# Fitting a Minibinder to a SiaC Family Protein

How can a small protein cover greasy side chains without stranding the charges beside them? That was the problem posed by this SiaC family regulatory phosphoprotein domain-containing protein from Bacteroidales. Its site combined leucines and methionine with acidic and basic residues on helices, next to a loop bearing aromatic rings.

Target sequence: MDKLFWEGTETTPQVLLDPESQKYEIKGRSFPEDPVEFYQPIFEWIDNNLPEIDHKIIMDMYIEYFNSSSNRMILLIMKKLEEHLMHGKDIHIKWNYDDEEVLGDGQMYSSLIKIPFELNEVSV

Starting binder, a helical minibinder of 92 residues: SQAEIERKAKEVVAGIKARLVMLPDGVKKHPQFDKEYQQAKKDFVEAKGAFYKGEVSLEEALENLREVMRKVLPVKTKVQKQELLDFLKNNN

The predicted pose of the binder on its target:
């Protein structure tokens, strides 16, 4: 099982997918120049690594701002996680929000997928 | 302080403008949201005008602008959700 990590930038979130520490985080702002290129390693990591994971997975998310193309990619990440949930993996999404807009974004995604959401208020 | 309230009001003006500028393409593709979008734009022009012309207190200006944002955000969310539903229909 491999660790995936890169630091966030002004236009891309930090990503940490680490089975050893059991930390699964996507946090920051998302408007990459090439959204498919940015998100493709995450899709591949999920399919290559989730089958080997036997513990509860909490995908810990905070997306302060995202554009239309990232909207689609974030949904695709959630749909891919949903596929694994339907095959018996224990997966939850923790959606962090610090204002009504980010809360609304999480509620939007929650209405479109079957993965259990925790909508978690944070102070920034 | 009054200076802090004015700064917050200017931030809300900028935030509303940024979101309204982003919506025309989505509203064009989903014209059922156009009436709500145009009403939010009209309300923004009125609240912004009252703020910059000093026609209301800074506290009232800030609250009026926050009320406009509360009308803008549902339009944004509705457009974004419909775009995801269309995407899922075309790619699943």
């Amino acid at each position: 099982m491999d660790k995936l990590f890169w630091e966030g930038t002004e236009t891309t979130p930090q990503v940490l997918l680490d089975p050893e520490s059991q930390k699964y985080e996507i946090k920051g702002r998302s408007f990459p120049e090439d959204p498919v290129e940015f998100y493709q390693p995450i899709f591949e990591w999920i399919d290559n690594n989730l089958p080997e994971i036997d513990h509860k997975i909490i995908m810990d998310m905070y997306i302060e701002y995202f554009n239309s193309s990232s909207n689609r990619m974030i949904l695709l990440i959630m749909k891919k996680l949903e596929e694994h949930l339907m095959h018996g993996k224990d997966i939850h999404i923790k959606w962090n929000y610090d204002d009504e807009e980010v809360l609304g974004d999480g509620q939007m995604y929650s209405s479109l997928i079957k993965i259990p959401f925790e909508l978690n208020e944070v102070s920034v | 302080s009054q200076a802090e309230i004015e700064r917050k009001a200017k931030e809300v003006v900028a935030g509303i403008k940024a979101r309204l500028v982003m919506l025309p393409d989505g509203v064009k593709k989903h014209p059922q949201f156009d009436k709500e979008y145009q009403q939010a734009k009209k309300d923004f022009v009125e609240a912004k005008g009252a703020f910059y012309k000093g026609e209301v207190s800074l506290e009232e200006a800030l609250e009026n602008l926050r009320e406009v944002m509360r009308k803008v955000l549902p339009v944004k969310t509705k457009v974004q959700k419909q775009e995801l539903l269309d995407f899922l229909k075309n790619n699943n």

Every structure and outcome here was computed, and none was checked by experiment. Each round mutated the incumbent, the best binder so far, and was judged against it.

## Round 1: Q80Y

Binder Q80, on helix 3, only grazed target F66, N71, D105 and M108. Q80Y deserved attention because it greatly improved predicted binding, and it entered the incumbent. Tyrosine packed against target F66, N67, S68, N71 and M108 and hydrogen-bonded to the backbone of F66 and S68, while its own backbone bonded to N71. The ring probably filled space that glutamine had left open.

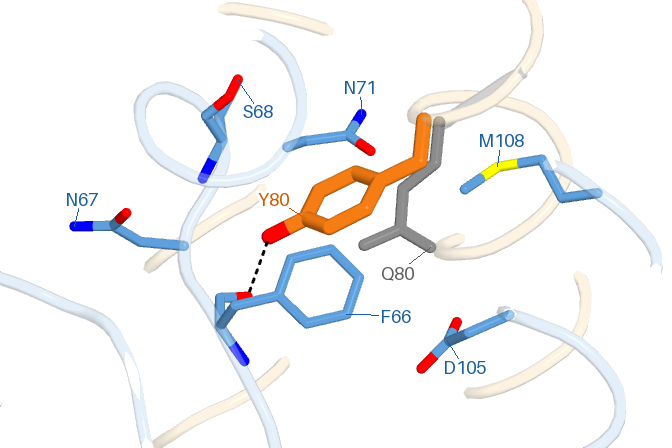
Q80Y beside target F66, N67, S68, N71, D105 and M108, with the old side chain gray, the new one orange and target residues blue. In every panel, a dashed line is a polar contact in that particular model; the text goes by what most predictions agree on, which may be fewer bonds.

## Round 2: R19Q and K76A

Binder R19, on helix 1, formed a salt bridge with target E101, and binder K76, on helix 3, bridged to E101 and D105. Placed in the incumbent, R19Q and K76A shifted predicted binding sharply downward. No reliable complex emerged. The acidic patch had presumably lost its countercharges, though neither mutation could be blamed individually.

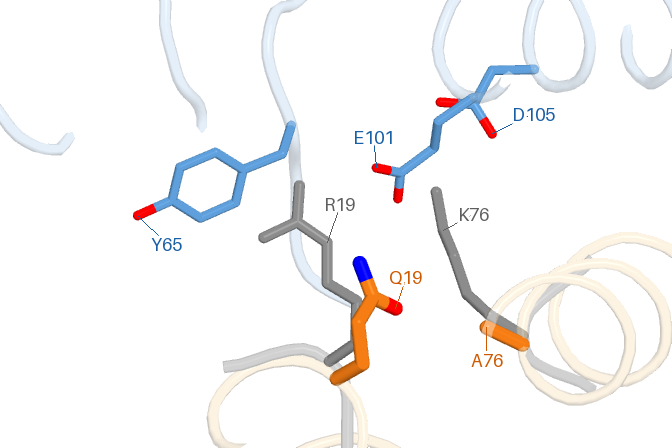
R19Q and K76A, laid onto the earlier pose, near target Y65, E101 and D105.

## Round 3: K81L and E83N

On binder helix 3, K81 lay against target M108 and hydrogen-bonded to S111, while E83 bonded to target S68. Incorporating K81L and E83N was predicted to reduce affinity severely. The binder found no convincing placement, perhaps because one or both polar contacts had helped align the helix.

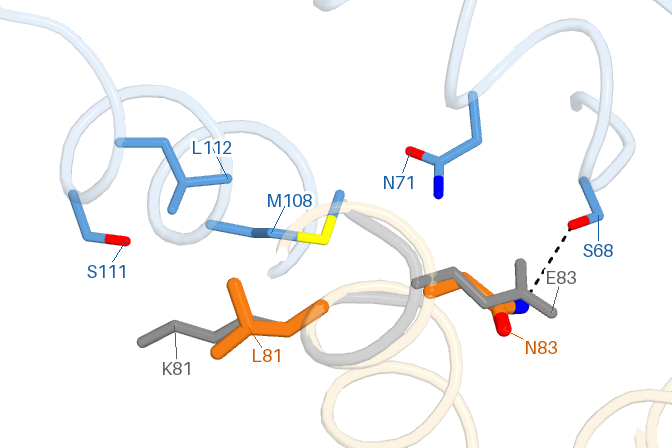
K81L and E83N with target S68, N71, M108, S111 and L112.

## Round 4: Y80M

Binder Y80 spanned the target's F66 loop, N71 and M108. For Y80M, modelled binding showed a loss relative to the incumbent. Methionine kept the S68 and N71 contacts but missed F66, N67 and M108, suggesting that a flexible chain could only partly replace a hydroxyl-bearing ring.

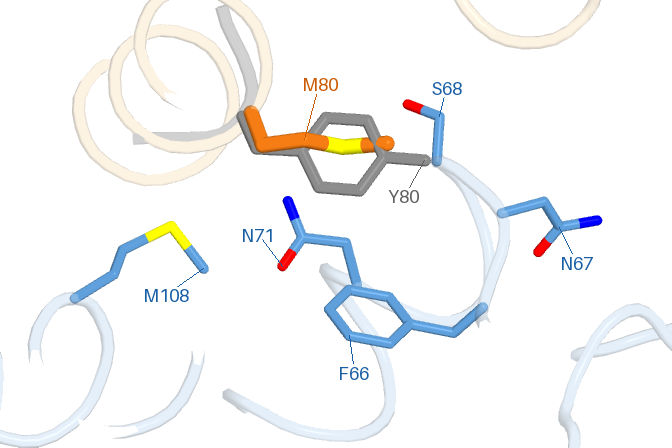
Y80M with target F66, N67, S68, N71 and M108.

## Round 5: L73M

Binder L73, on helix 3, rested against target E101. The verdict on L73M was that it bound worse in the prediction. Methionine still touched E101, and binder K76 gained packing there, while binder L88 lost target K79. These small changes offered no clear explanation.

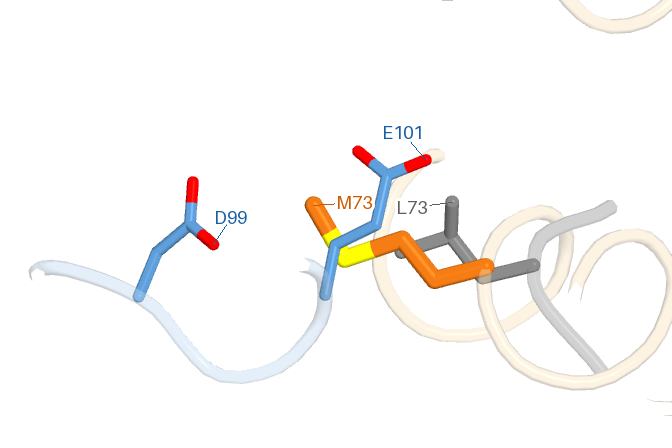
L73M near target D99 and E101.

## Round 6: L84I

Binder L84, on helix 3, nestled among target N71, R72, L75, M108, Y109 and L112. L84I was worth examining because it badly impaired predicted binding. Isoleucine retained only N71, L75 and L112, and binder Y80, K81 and L88 also lost contacts. Branching closer to the backbone probably spoiled the fit.

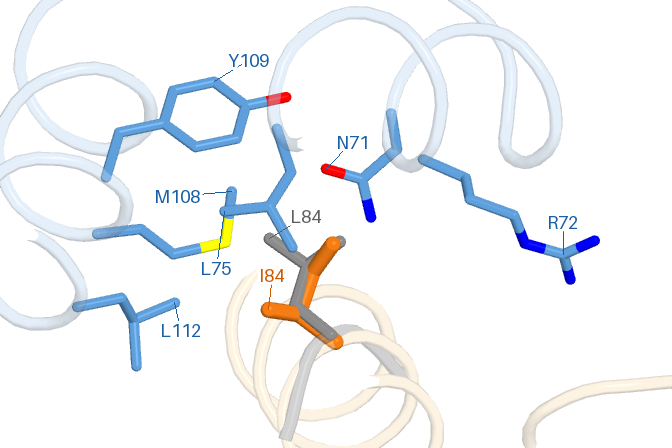
L84I among target N71, R72, L75, M108, Y109 and L112.

## Round 7: L84F

Binder L84 occupied that same largely hydrophobic pocket. L84F, introduced into the incumbent, moved predicted binding steeply in the unfavorable direction. No dependable pose remained, and the ring was probably too bulky. Together with isoleucine, it suggested that shape mattered beyond hydrophobicity.

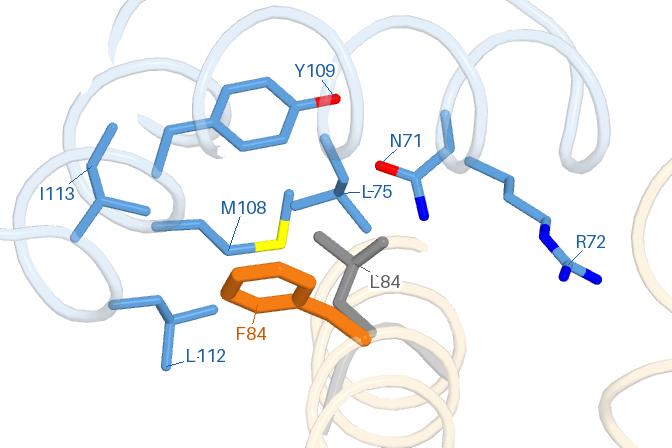
L84F among target N71, R72, L75, M108, Y109, L112 and I113.

## Round 8: F87W and L88E

Late in binder helix 3, F87 covered target R72 and L76, and L88 touched target L75 and K79. Incorporating F87W and L88E was expected to cut affinity heavily. The pose shifted: both new residues met target K79, the glutamate forming a salt bridge but also approaching the like-charged target E82. Binder R19, L73 and K76 lost contacts with target E101. The new bridge apparently could not repay the disruption, whichever mutation caused it.

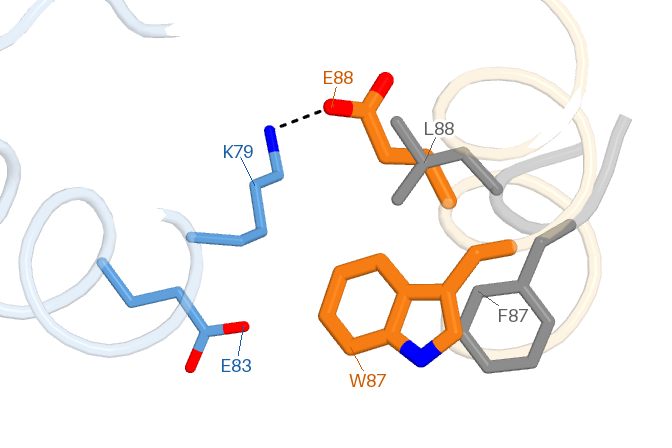
F87W and L88E near target K79 and E83, with the old binder laid onto the new pose.

## Round 9: Y80G

Binder Y80 pressed its ring against the target loop and M108. Computed binding for Y80G fell far below the incumbent's. At this position, only the backbone hydrogen bond to target N71 survived. Having no side chain likely left a gap, and glycine also tends to destabilize helices.

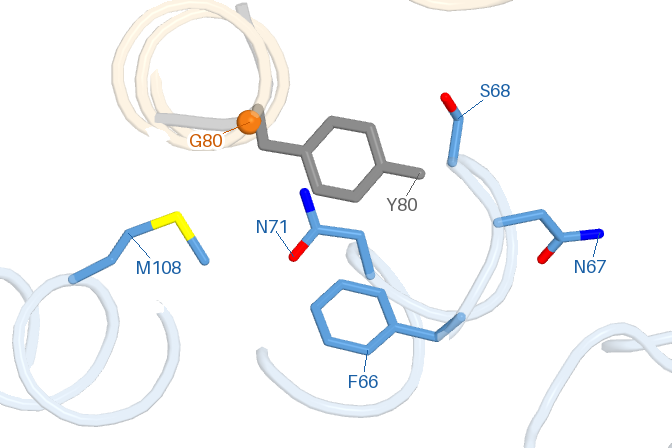
Y80G with target F66, N67, S68, N71 and M108.

## Round 10: L73E

Binder L73 offered an uncharged surface to target E101. The prediction for L73E was much weaker binding. No trustworthy arrangement was found. Repulsion between neighboring carboxylates was plausible, although methionine's milder loss implied that charge was not the only consideration here.

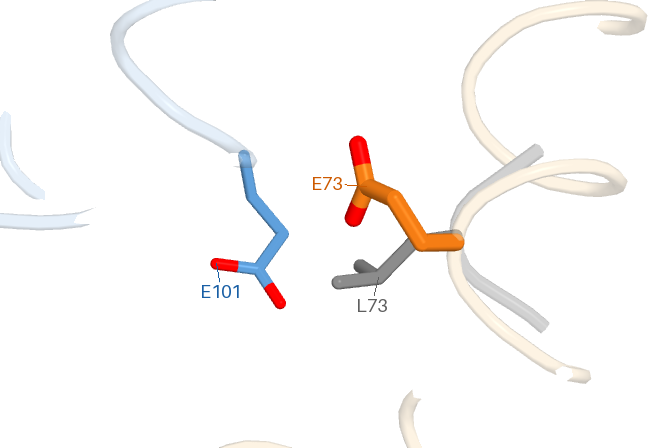
L73E beside target E101.

## Round 11: T77H

Binder T77, on helix 3, only brushed target M108. T77H merited a look because it improved predicted binding, and it joined Q80Y in the incumbent. Histidine packed against target E101, G104 and D105, hydrogen-bonding to the backbone of E101 and D105 and to the D105 side chain. Glycine's lack of a side chain probably let the polar ring approach closely.

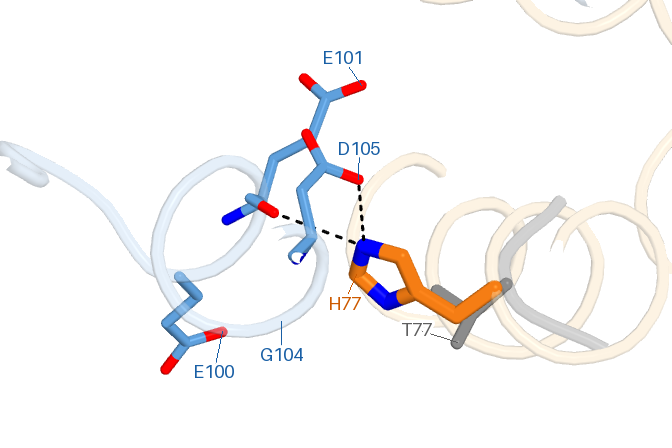
T77H with target E100, E101, G104 and D105.

## Round 12: E46K

Binder E46, on helix 2, had no lasting contact with the target. In the incumbent, E46K left predicted binding about where it was and was not kept. Lysine made no stable contact either, so the charge reversal was probably too remote to matter.

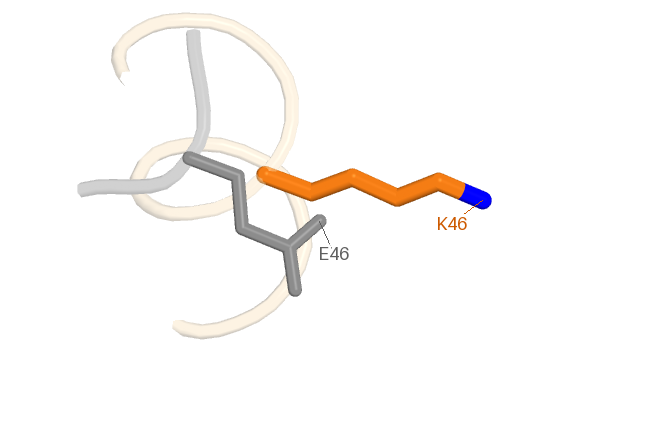
E46K, with no target residue close enough to draw.

## Round 13: L88V

Binder L88 leaned on target L75 and K79. Incorporating L88V was predicted to leave affinity essentially unaltered, and leucine stayed. The shorter valine scarcely reached either residue, suggesting that this peripheral packing contributed little.

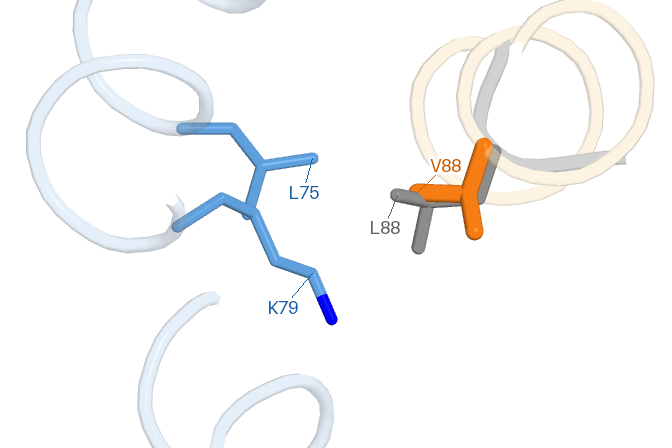
L88V near target L75 and K79.

## Round 14: K76F

Binder K76 paired with the carboxylates of target E101 and D105. For K76F, predicted binding showed a large loss against the incumbent. The complex could not be placed with confidence. Phenylalanine offered these acids no countercharge, and this lone mutation suggested that losing the lysine might also have sufficed in round 2.

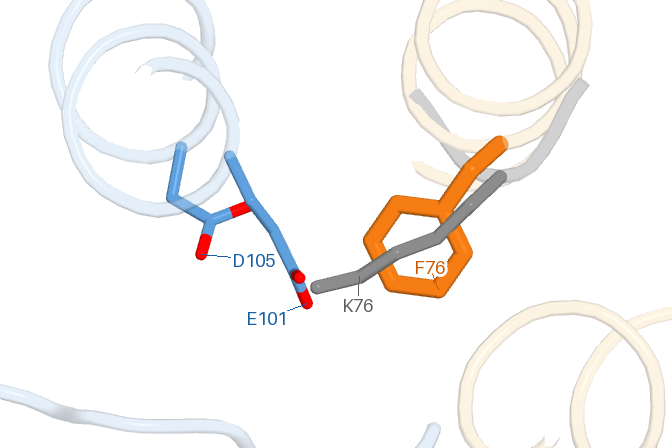
K76F beside target E101 and D105.

## Round 15: V12L and P24R

Binder V12 and P24, both on helix 1, made no persistent target contacts. The verdict on V12L with P24R was better predicted binding, so both entered the incumbent. Neither new residue engaged the target steadily, but binder R19 and K76 gained packing against target E101. Altered helix packing or the removal of proline might have helped indirectly, but the contacts did not establish a cause or separate the mutations.

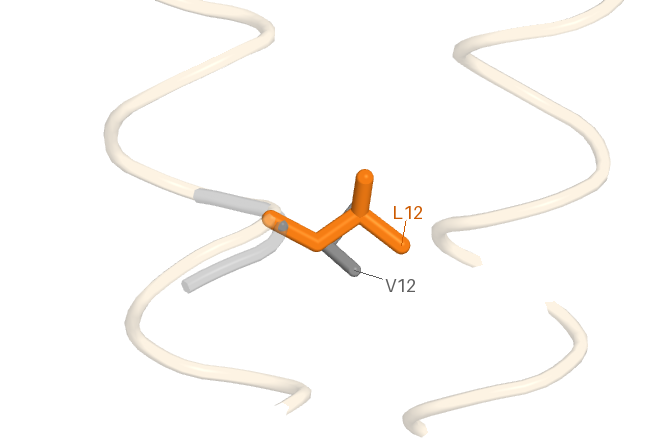
V12L, with no target residue close enough to draw.

## Round 16: A18F

Binder A18, on helix 1, lay just within reach of target Y65. A18F was instructive because it hardly moved predicted binding, and it was not adopted. Phenylalanine did pack against Y65, so an added contact at this edge apparently brought no net benefit.

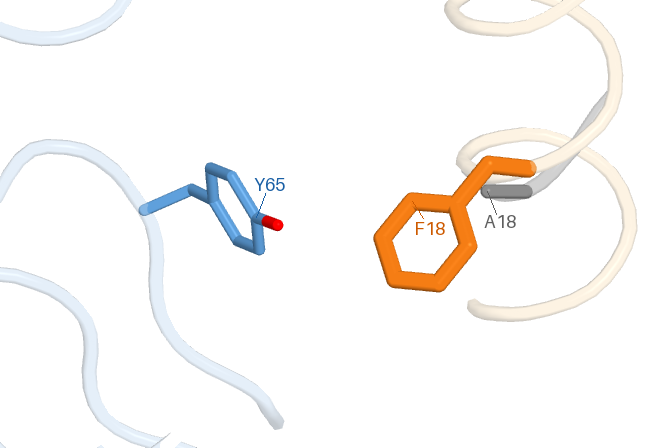
A18F beside target Y65.

## Round 17: R19Y and F87L

Binder R19 packed against target Y65 and E101, forming a salt bridge with the latter, while binder F87 covered target R72 and L76. Placed in the incumbent, R19Y and F87L shifted predicted binding unfavorably. Both kept their packing partners, but a hydrogen bond replaced the salt bridge, and binder K76 lost its packing on E101. Either the missing charge or the smaller side chain at 87 could have been responsible.

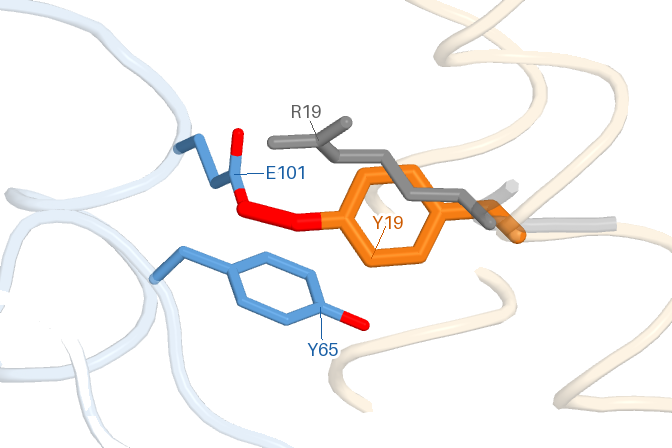
R19Y with target Y65 and E101.

## Round 18: Y80T and F87E

Binder Y80 held the target loop, and binder F87 lay over target R72 and L76. Incorporating Y80T and F87E was predicted to lower affinity drastically. No credible pose resulted. Threonine probably fell short of the loop, and glutamate would cover a leucine poorly, but their effects were not separated.

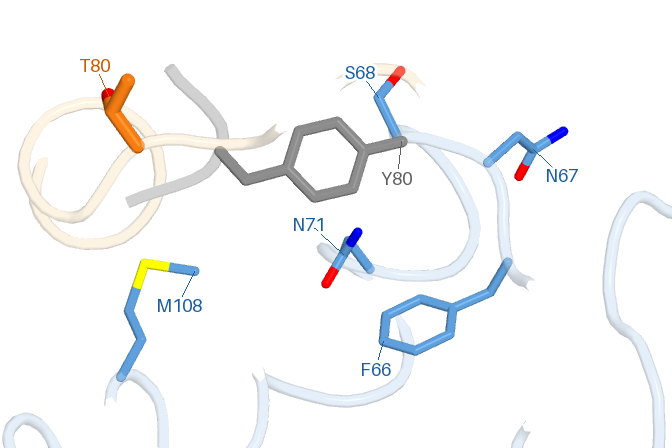
Y80T with target F66, N67, S68, N71 and M108.

## Round 19: H77E

Binder H77 lay against target G104 and hydrogen-bonded to E101 and D105. For H77E, computed binding fell short of the incumbent's. Glutamate barely reached target G104, D105 and M108 and lost the hydrogen bonds, probably because it could not donate them and was repelled by the acids.

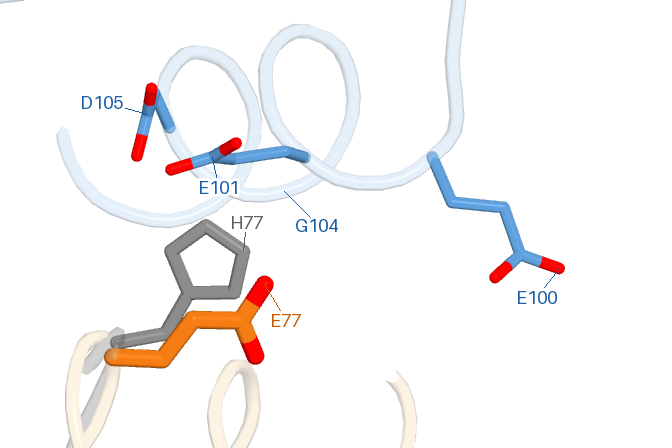
H77E with target E100, E101, G104 and D105.

## What the target asked of a binder

The best design came from round 15. It carried V12L, P24R, T77H and Q80Y and was predicted to bind far better than the start, with a confidently modelled interface.

Final sequence: SQAEIERKAKELVAGIKARLVMLRDGVKKHPQFDKEYQQAKKDFVEAKGAFYKGEVSLEEALENLREVMRKVLPVKHKVYKQELLDFLKNNN

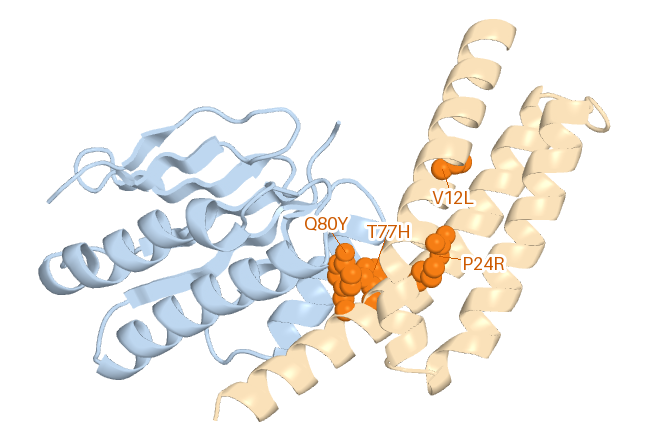
The final complex, with the target pale blue, the binder pale orange and side chains that differ from the start as orange spheres.

The predictions favored an interface carried by binder helix 3: leucine at 84 in the hydrophobic pocket, tyrosine at 80 against the loop, and lysine at 76 with histidine at 77 facing target E101 and D105. Leucine was preferred at 73. Keeping binder R19, K81, E83 and F87 also looked prudent, although these were changed only in pairs, as were the jointly favorable L12 and R24. Binder positions 18, 46 and 88 tolerated the single mutations tried.

The predictions argued against putting carboxylates at binder 73 or 77 beside the target's acids, removing the positive charge at 76, shrinking the side chain at 80, or changing the shape of the leucine at 84.